Biochemist: The target is a hotdog fold thioesterase from Chryseobacterium: LIEMPIKKEMINGLKTVHGGVTFAFADSALAFSSNNSGDAAVALNCIINFTKAGKEGDTFRAESILVNETRKTAVYDIKITNQNEELIAKFVGTVYKINKKVIEL

The starting minibinder is: GVHKAVARNGRVILKDEDDNVVMTLKRVSDNRYRNDYETFTLDRDGDRFTVIIDDDGDEHEYRFTVQAKYARLIALMYGMLLFLKFR

Predicted starting complex, target first:
Amino acid sequence: LIEMPIKKEMINGLKTVHGGVTFAFADSALAFSSNNSGDAAVALNCIINFTKAGKEGDTFRAESILVNETRKTAVYDIKITNQNEELIAKFVGTVYKINKKVIEL
Amino acid sequence: GVHKAVARNGRVILKDEDDNVVMTLKRVSDNRYRNDYETFTLDRDGDRFTVIIDDDGDEHEYRFTVQAKYARLIALMYGMLLFLKFR
């Protein structure tokens, strides 16, 4: 779960959040979910469906659910909601596990 | 691309996919890290982490819920990444 407040710099001329911002947030949630073990994975395929425009002052929440996992791949469903639990976007990402660490001590 | 965090000698170093240093933070207390411009505070409550970034009075906040081996450092790393992406 990740939460990000929406700032005015993220707003387009129609006073809604740019779709690119929503996508970048979902992509960050995919990376967070797939790399949190300390083992790196890279995105192979991502699909987003935008269901509701975000507004200035919103707080976006990204919740990730592991749908399927193999030795080398994983699929995540990512749901983006606002502070009122309204659906902003649905995102599905497939990652490929690589033999690298994201944490070094 | 795939970033990594190197934590040693009281520093956290964020590197990009080409091994370039993107940001270095110095640990200044148990939960506080800084460079010349920003101060990162990492608050933990169970599996919930809040990263607060003070960028010369401009405050950013990201919250993470995660249960993982390196959860604390992962939360800090992604706080750094989100700050850089959306500052």

Structural biologist: All structures here are models of the target with its binder, so the binding outcomes are predicted rather than measured.

Biochemist: Is Y62L together with Y70E a gain-of-affinity change?

Structural biologist: No, predicted affinity falls sharply. In the binder's seventh strand, Y62 rests against target M4, a contact leucine fails to hold. In a binder loop, E70 still touches target I103 and L105, but puts a charge beside these nonpolar residues. Binder R63 and T65 also lose their backbone hydrogen bonds to the target, and D58 loses its salt bridge. Either mutation could be responsible.

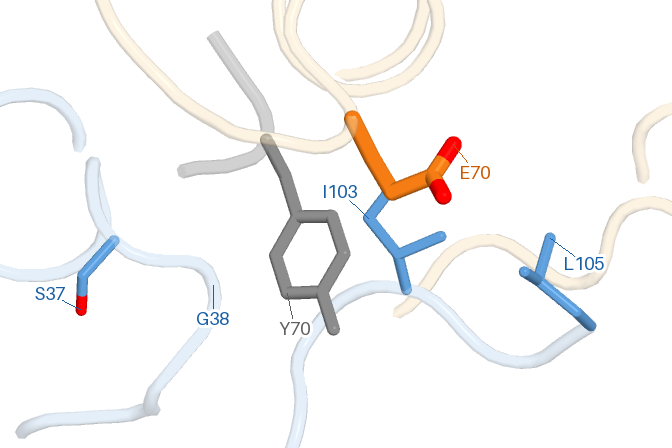
Y70E near target I103 and L105, with the old side chain gray, the new one orange and target residues blue. The close-ups each come from a single predicted structure, whose polar contacts are dashed; a bond that most other predictions lack is treated as absent in the text.

Biochemist: Would the R63K variant bind more weakly or more strongly than the best design so far?

Structural biologist: Much more weakly, the models suggest. R63, in the seventh strand, packs against target E3, forming both a salt bridge and backbone hydrogen bonding. Lysine keeps the charge, yet the variant cannot be placed reliably on the target. Arginine's broad, flat charged group may matter, though there are no trustworthy new contacts to compare.

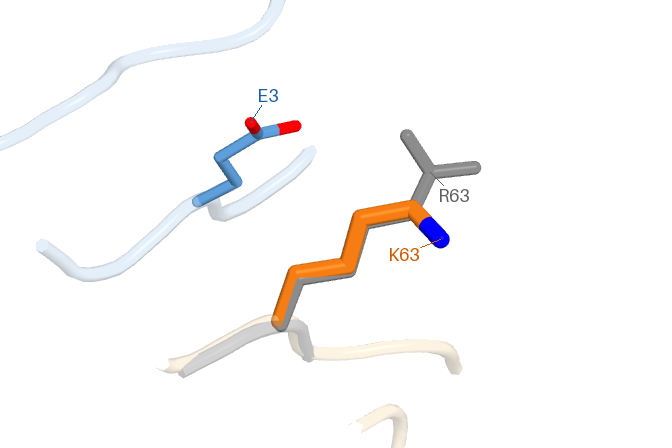
R63K beside target E3, with the variant overlaid on the earlier design's pose.

Biochemist: Does V66F make this a better or a worse binder?

Structural biologist: Neither; it is predicted to stay comparable. Phenylalanine at this loop position lies against target F32 and N36, as valine does, while binder I74 loses touch with F32. There seems to be room for a ring but no net benefit, so valine stays.

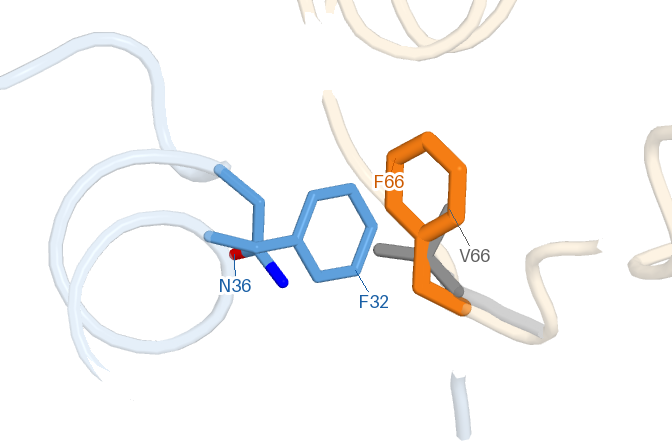
V66F next to target F32 and N36.

Biochemist: How does M77A with Y78R look for binding?

Structural biologist: Very poor in the prediction, which finds no dependable binding arrangement. Both positions are in the binder's helix. M77 only grazes target V102 and I103, whereas Y78 packs against target A31 and F32 and hydrogen-bonds to N35 and the backbone of A31. Replacing that ring with a flexible, charged chain is the likelier cause, but this step cannot separate the mutations.

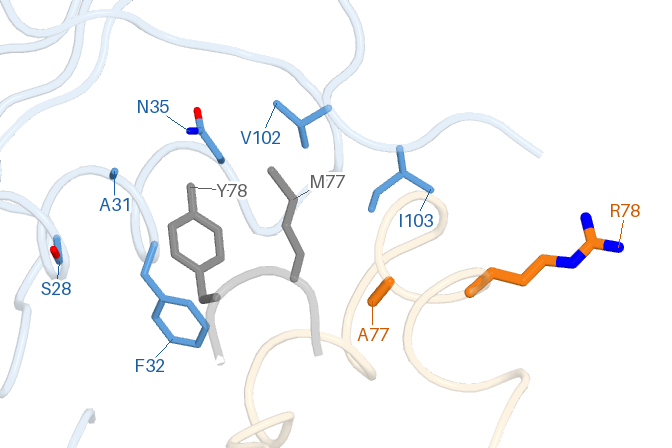
Y78R and M77A overlaid on the earlier design's pose, near target A31, F32, N35, V102 and I103.

Biochemist: Can you tell me whether A5Q improves or worsens binding?

Structural biologist: It worsens predicted binding. A5, in the binder's first strand, pairs through its backbone with target V102 and E104. Glutamine keeps that pairing and adds contact with target I103. Elsewhere, binder K85 gains a salt bridge to target D27, while binder D58 loses one to target K7. Perhaps the larger side chain shifts the fit, but the contacts give no clear explanation.

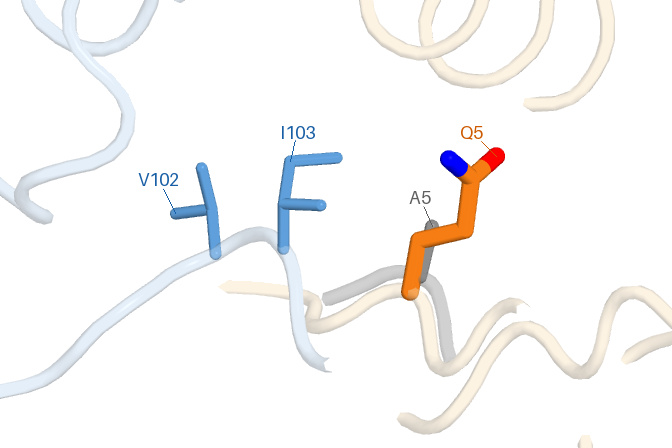
A5Q alongside target V102 and I103.

Biochemist: Does the V6E variant bind less well than the best design so far?

Structural biologist: Yes, far less well in the model. V6, also in the first strand, leans on target E104. Glutamate keeps the contact but brings one negative charge up against another, so repulsion is the probable cause. We still have the starting design.

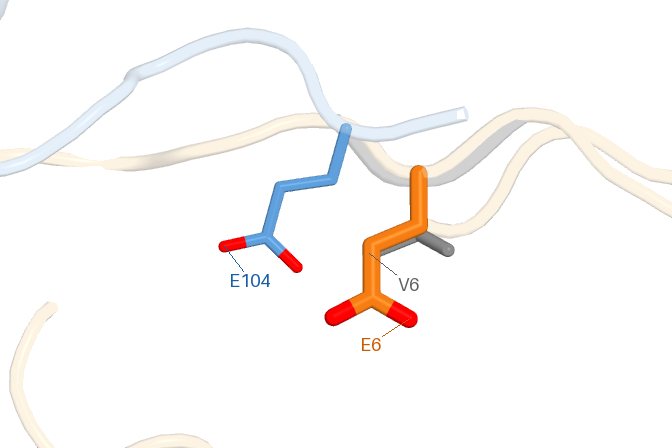
V6E beside target E104.

Biochemist: Does A7E combined with V66T raise affinity?

Structural biologist: Yes, computed affinity improves, and this becomes the best design so far. In the first strand, E7 keeps alanine's backbone hydrogen bond to target E104. In the loop, T66 retains valine's packing on target F32 and adds a hydrogen bond to N36. Binder K85 also gains a salt bridge to target D27. Threonine plausibly suits a spot between an aromatic ring and an amide, although neither mutation can take sole credit.

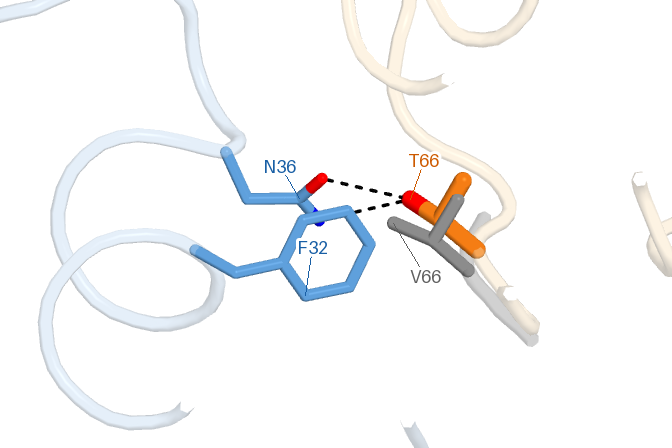
V66T next to target F32 and N36.

Biochemist: With those carried forward, would F64Y weaken or strengthen binding?

Structural biologist: It is predicted to weaken it greatly. F64, in the seventh strand, sits against target I2 and F32, and tyrosine keeps both contacts. Their persistence leaves the drop unexplained, though a polar hydroxyl may be costly in this hydrophobic patch.

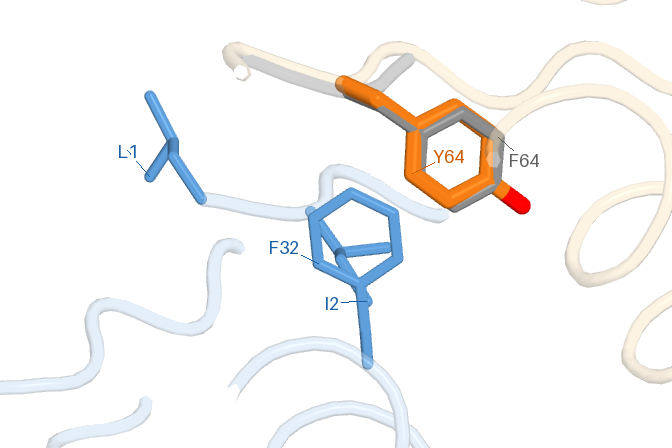
F64Y among target L1, I2 and F32.

Biochemist: Does T66I give a better or a worse binder?

Structural biologist: A much worse one, by prediction. Isoleucine still touches target F32 but cannot make threonine's hydrogen bond to N36. Binder A68 also loses contact with N36, and binder I74 with F32. Valine and phenylalanine lack the hydroxyl too, so the missing bond may be only part of it; isoleucine's shape may also disturb the packing around this loop.

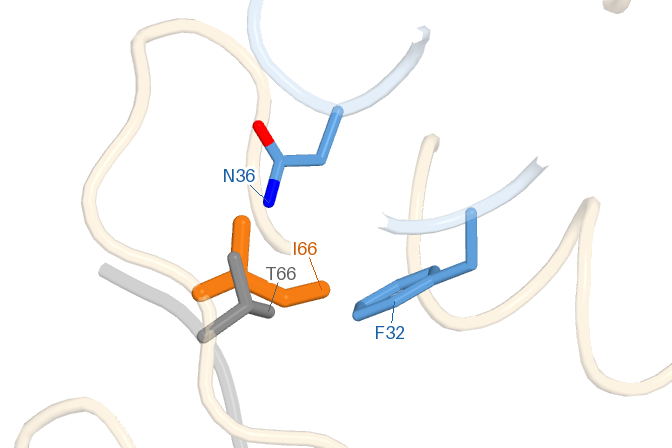
T66I near target F32 and N36.

Biochemist: How does E7P look for binding?

Structural biologist: Promising: predicted binding improves. Proline gives up the backbone hydrogen bond to target E104 and packs against L105 instead, while binder R8 gains a hydrogen bond to the E104 backbone and binder K4 packs against E104. Added nonpolar contact, a stiffer backbone and the removal of a negative charge near E104 could all contribute. The best design so far now carries P7 and T66.

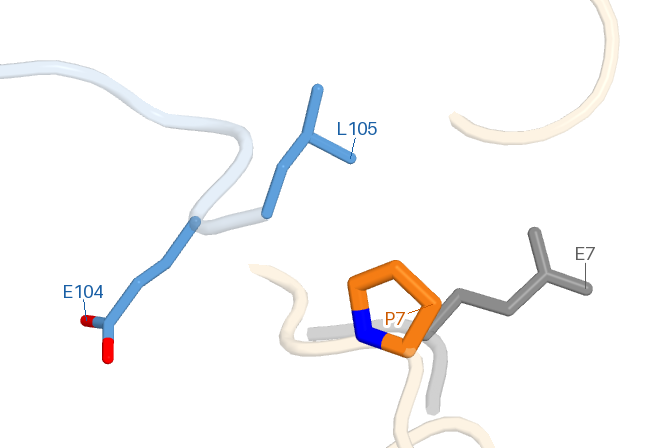
E7P beside target E104 and L105.

Biochemist: Do D30E and Y37D together improve or worsen binding?

Structural biologist: Neither; the pair looks neutral in the models and is not kept. Both are in binder loops and make no lasting contact with the target before or after, which probably explains the indifference.

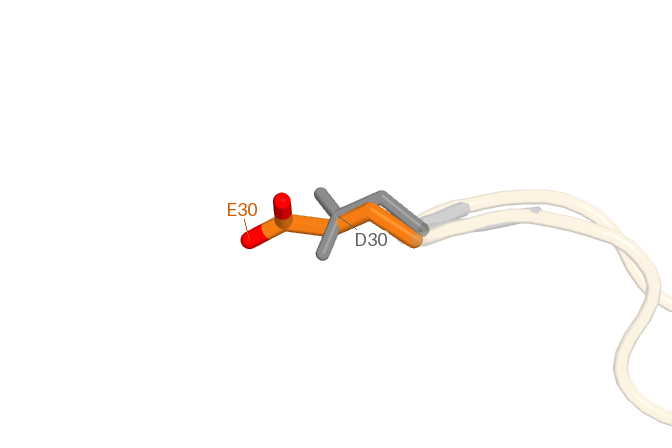
D30E, with no target residue close enough to be drawn.

Biochemist: Does the E59V variant bind less well than the best design so far?

Structural biologist: No, it is expected to bind about as well. E59, in the seventh strand, has a backbone-mediated hydrogen bond to target K7, while valine has no persistent target contact. That bond appears dispensable, perhaps because binder D58 and H60 also engage K7. With nothing gained, E59 stays.

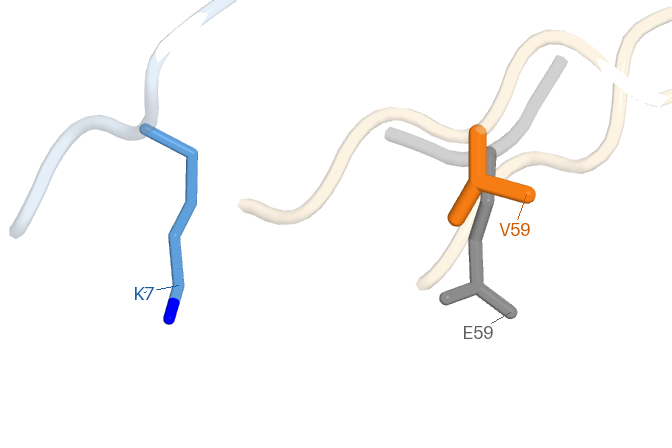
E59V near target K7.

Biochemist: Is I52T a gain-of-affinity mutation?

Structural biologist: No, predicted affinity is essentially unchanged. Neither isoleucine nor threonine at this position in the sixth strand engages the target consistently, so the added polarity probably has little bearing on the interface. I52 is retained.

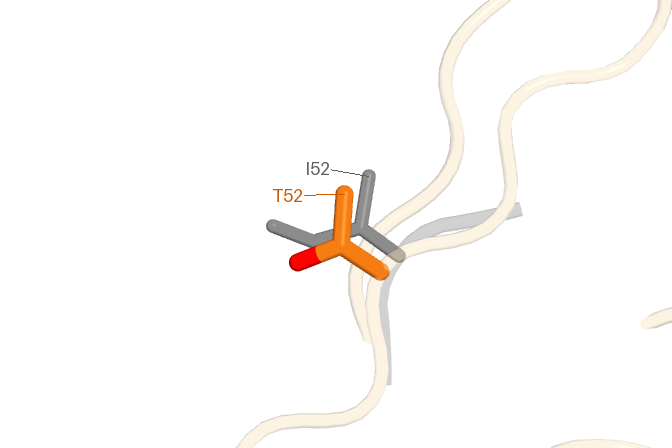
I52T, with no target residue near enough to show.

Biochemist: Would E59N with F64H bind more weakly or more strongly?

Structural biologist: Far more weakly, according to the prediction. N59 loses the bond to target K7, and H64 keeps contact with target F32 but not I2. Binder R63 also loses its backbone pairing with target E3, and binder V2 and H60 no longer pack on target V42 and K7, respectively. Since valine is tolerated at 59, suspicion falls on the smaller, more polar ring at 64. That would fit the F64Y result, though F64H is not isolated here.

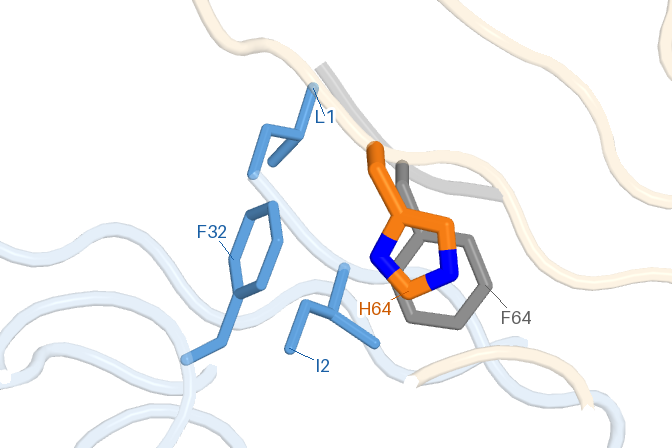
F64H among target L1, I2 and F32.

Biochemist: Does D30E alone make a better or a worse binder?

Structural biologist: Neither; the modelled binding is comparable. The loop residue keeps its charge and still makes no regular target contact. Binder F86 loses contact with target V21, without apparent cost. The mutation is not carried forward.

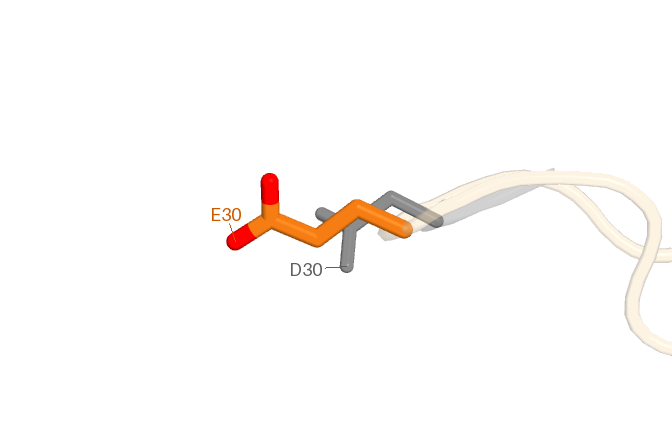
D30E, with no target residue within drawing range.

Biochemist: How does V22I with I74F look for binding?

Structural biologist: Unremarkable, with predicted binding about the same. Position 22, in the third strand, has no stable target contact with either residue. In the helix, I74 touches target F32 and I103; phenylalanine keeps F32 and trades I103 for N35, N36 and V102. The wider reach brings no evident advantage, and neither mutation is kept.

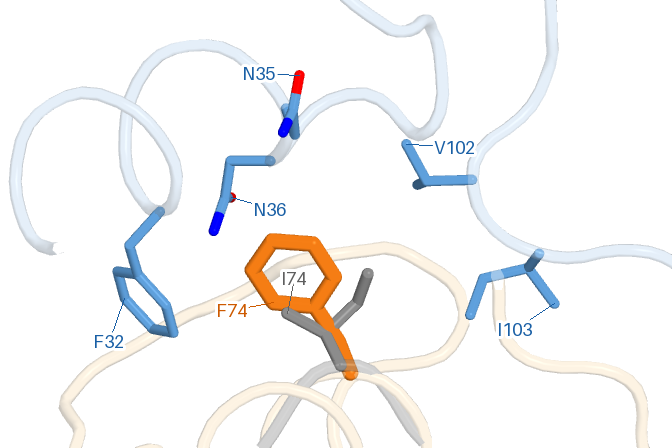
I74F surrounded by target F32, N35, N36, V102 and I103.

Biochemist: Which design comes out best overall?

Structural biologist: The one carrying A7P and V66T relative to the start, with better predicted binding and a confidently modelled interface: GVHKAVPRNGRVILKDEDDNVVMTLKRVSDNRYRNDYETFTLDRDGDRFTVIIDDDGDEHEYRFTTQAKYARLIALMYGMLLFLKFR

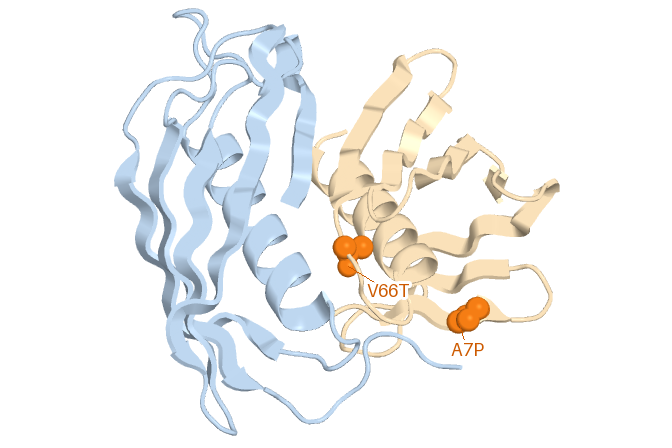
The whole final complex, with the target pale blue, the binder pale orange and side chains that differ from the start as orange spheres.

Biochemist: So what does this target want from a binder?

Structural biologist: The predictions favor backbone pairing with both ends of the target chain. Along target V102 to L105, they favor small alanine at binder position 5, uncharged valine at 6 and proline at 7, with binder K4 and R8 forming salt bridges to target E104. Along target L1 to M4, they favor arginine at binder position 63 and phenylalanine at 64.

Against the target's helical surface, the preferred design uses T66 to meet both F32 and N36, and Y78 to combine ring packing with hydrogen bonds. Binder K85 and F86 add polar and hydrophobic contacts, respectively, though neither is varied. Binder Y62 and Y70 look worth keeping, but like Y78 they are only changed in paired mutations.

The models disfavor a negative charge at binder position 6, glutamine at 5, lysine at 63, polar rings at 64 and isoleucine at 66. Extra bulk at 66 or 74 brings no predicted gain, nor do the changes tried away from the interface.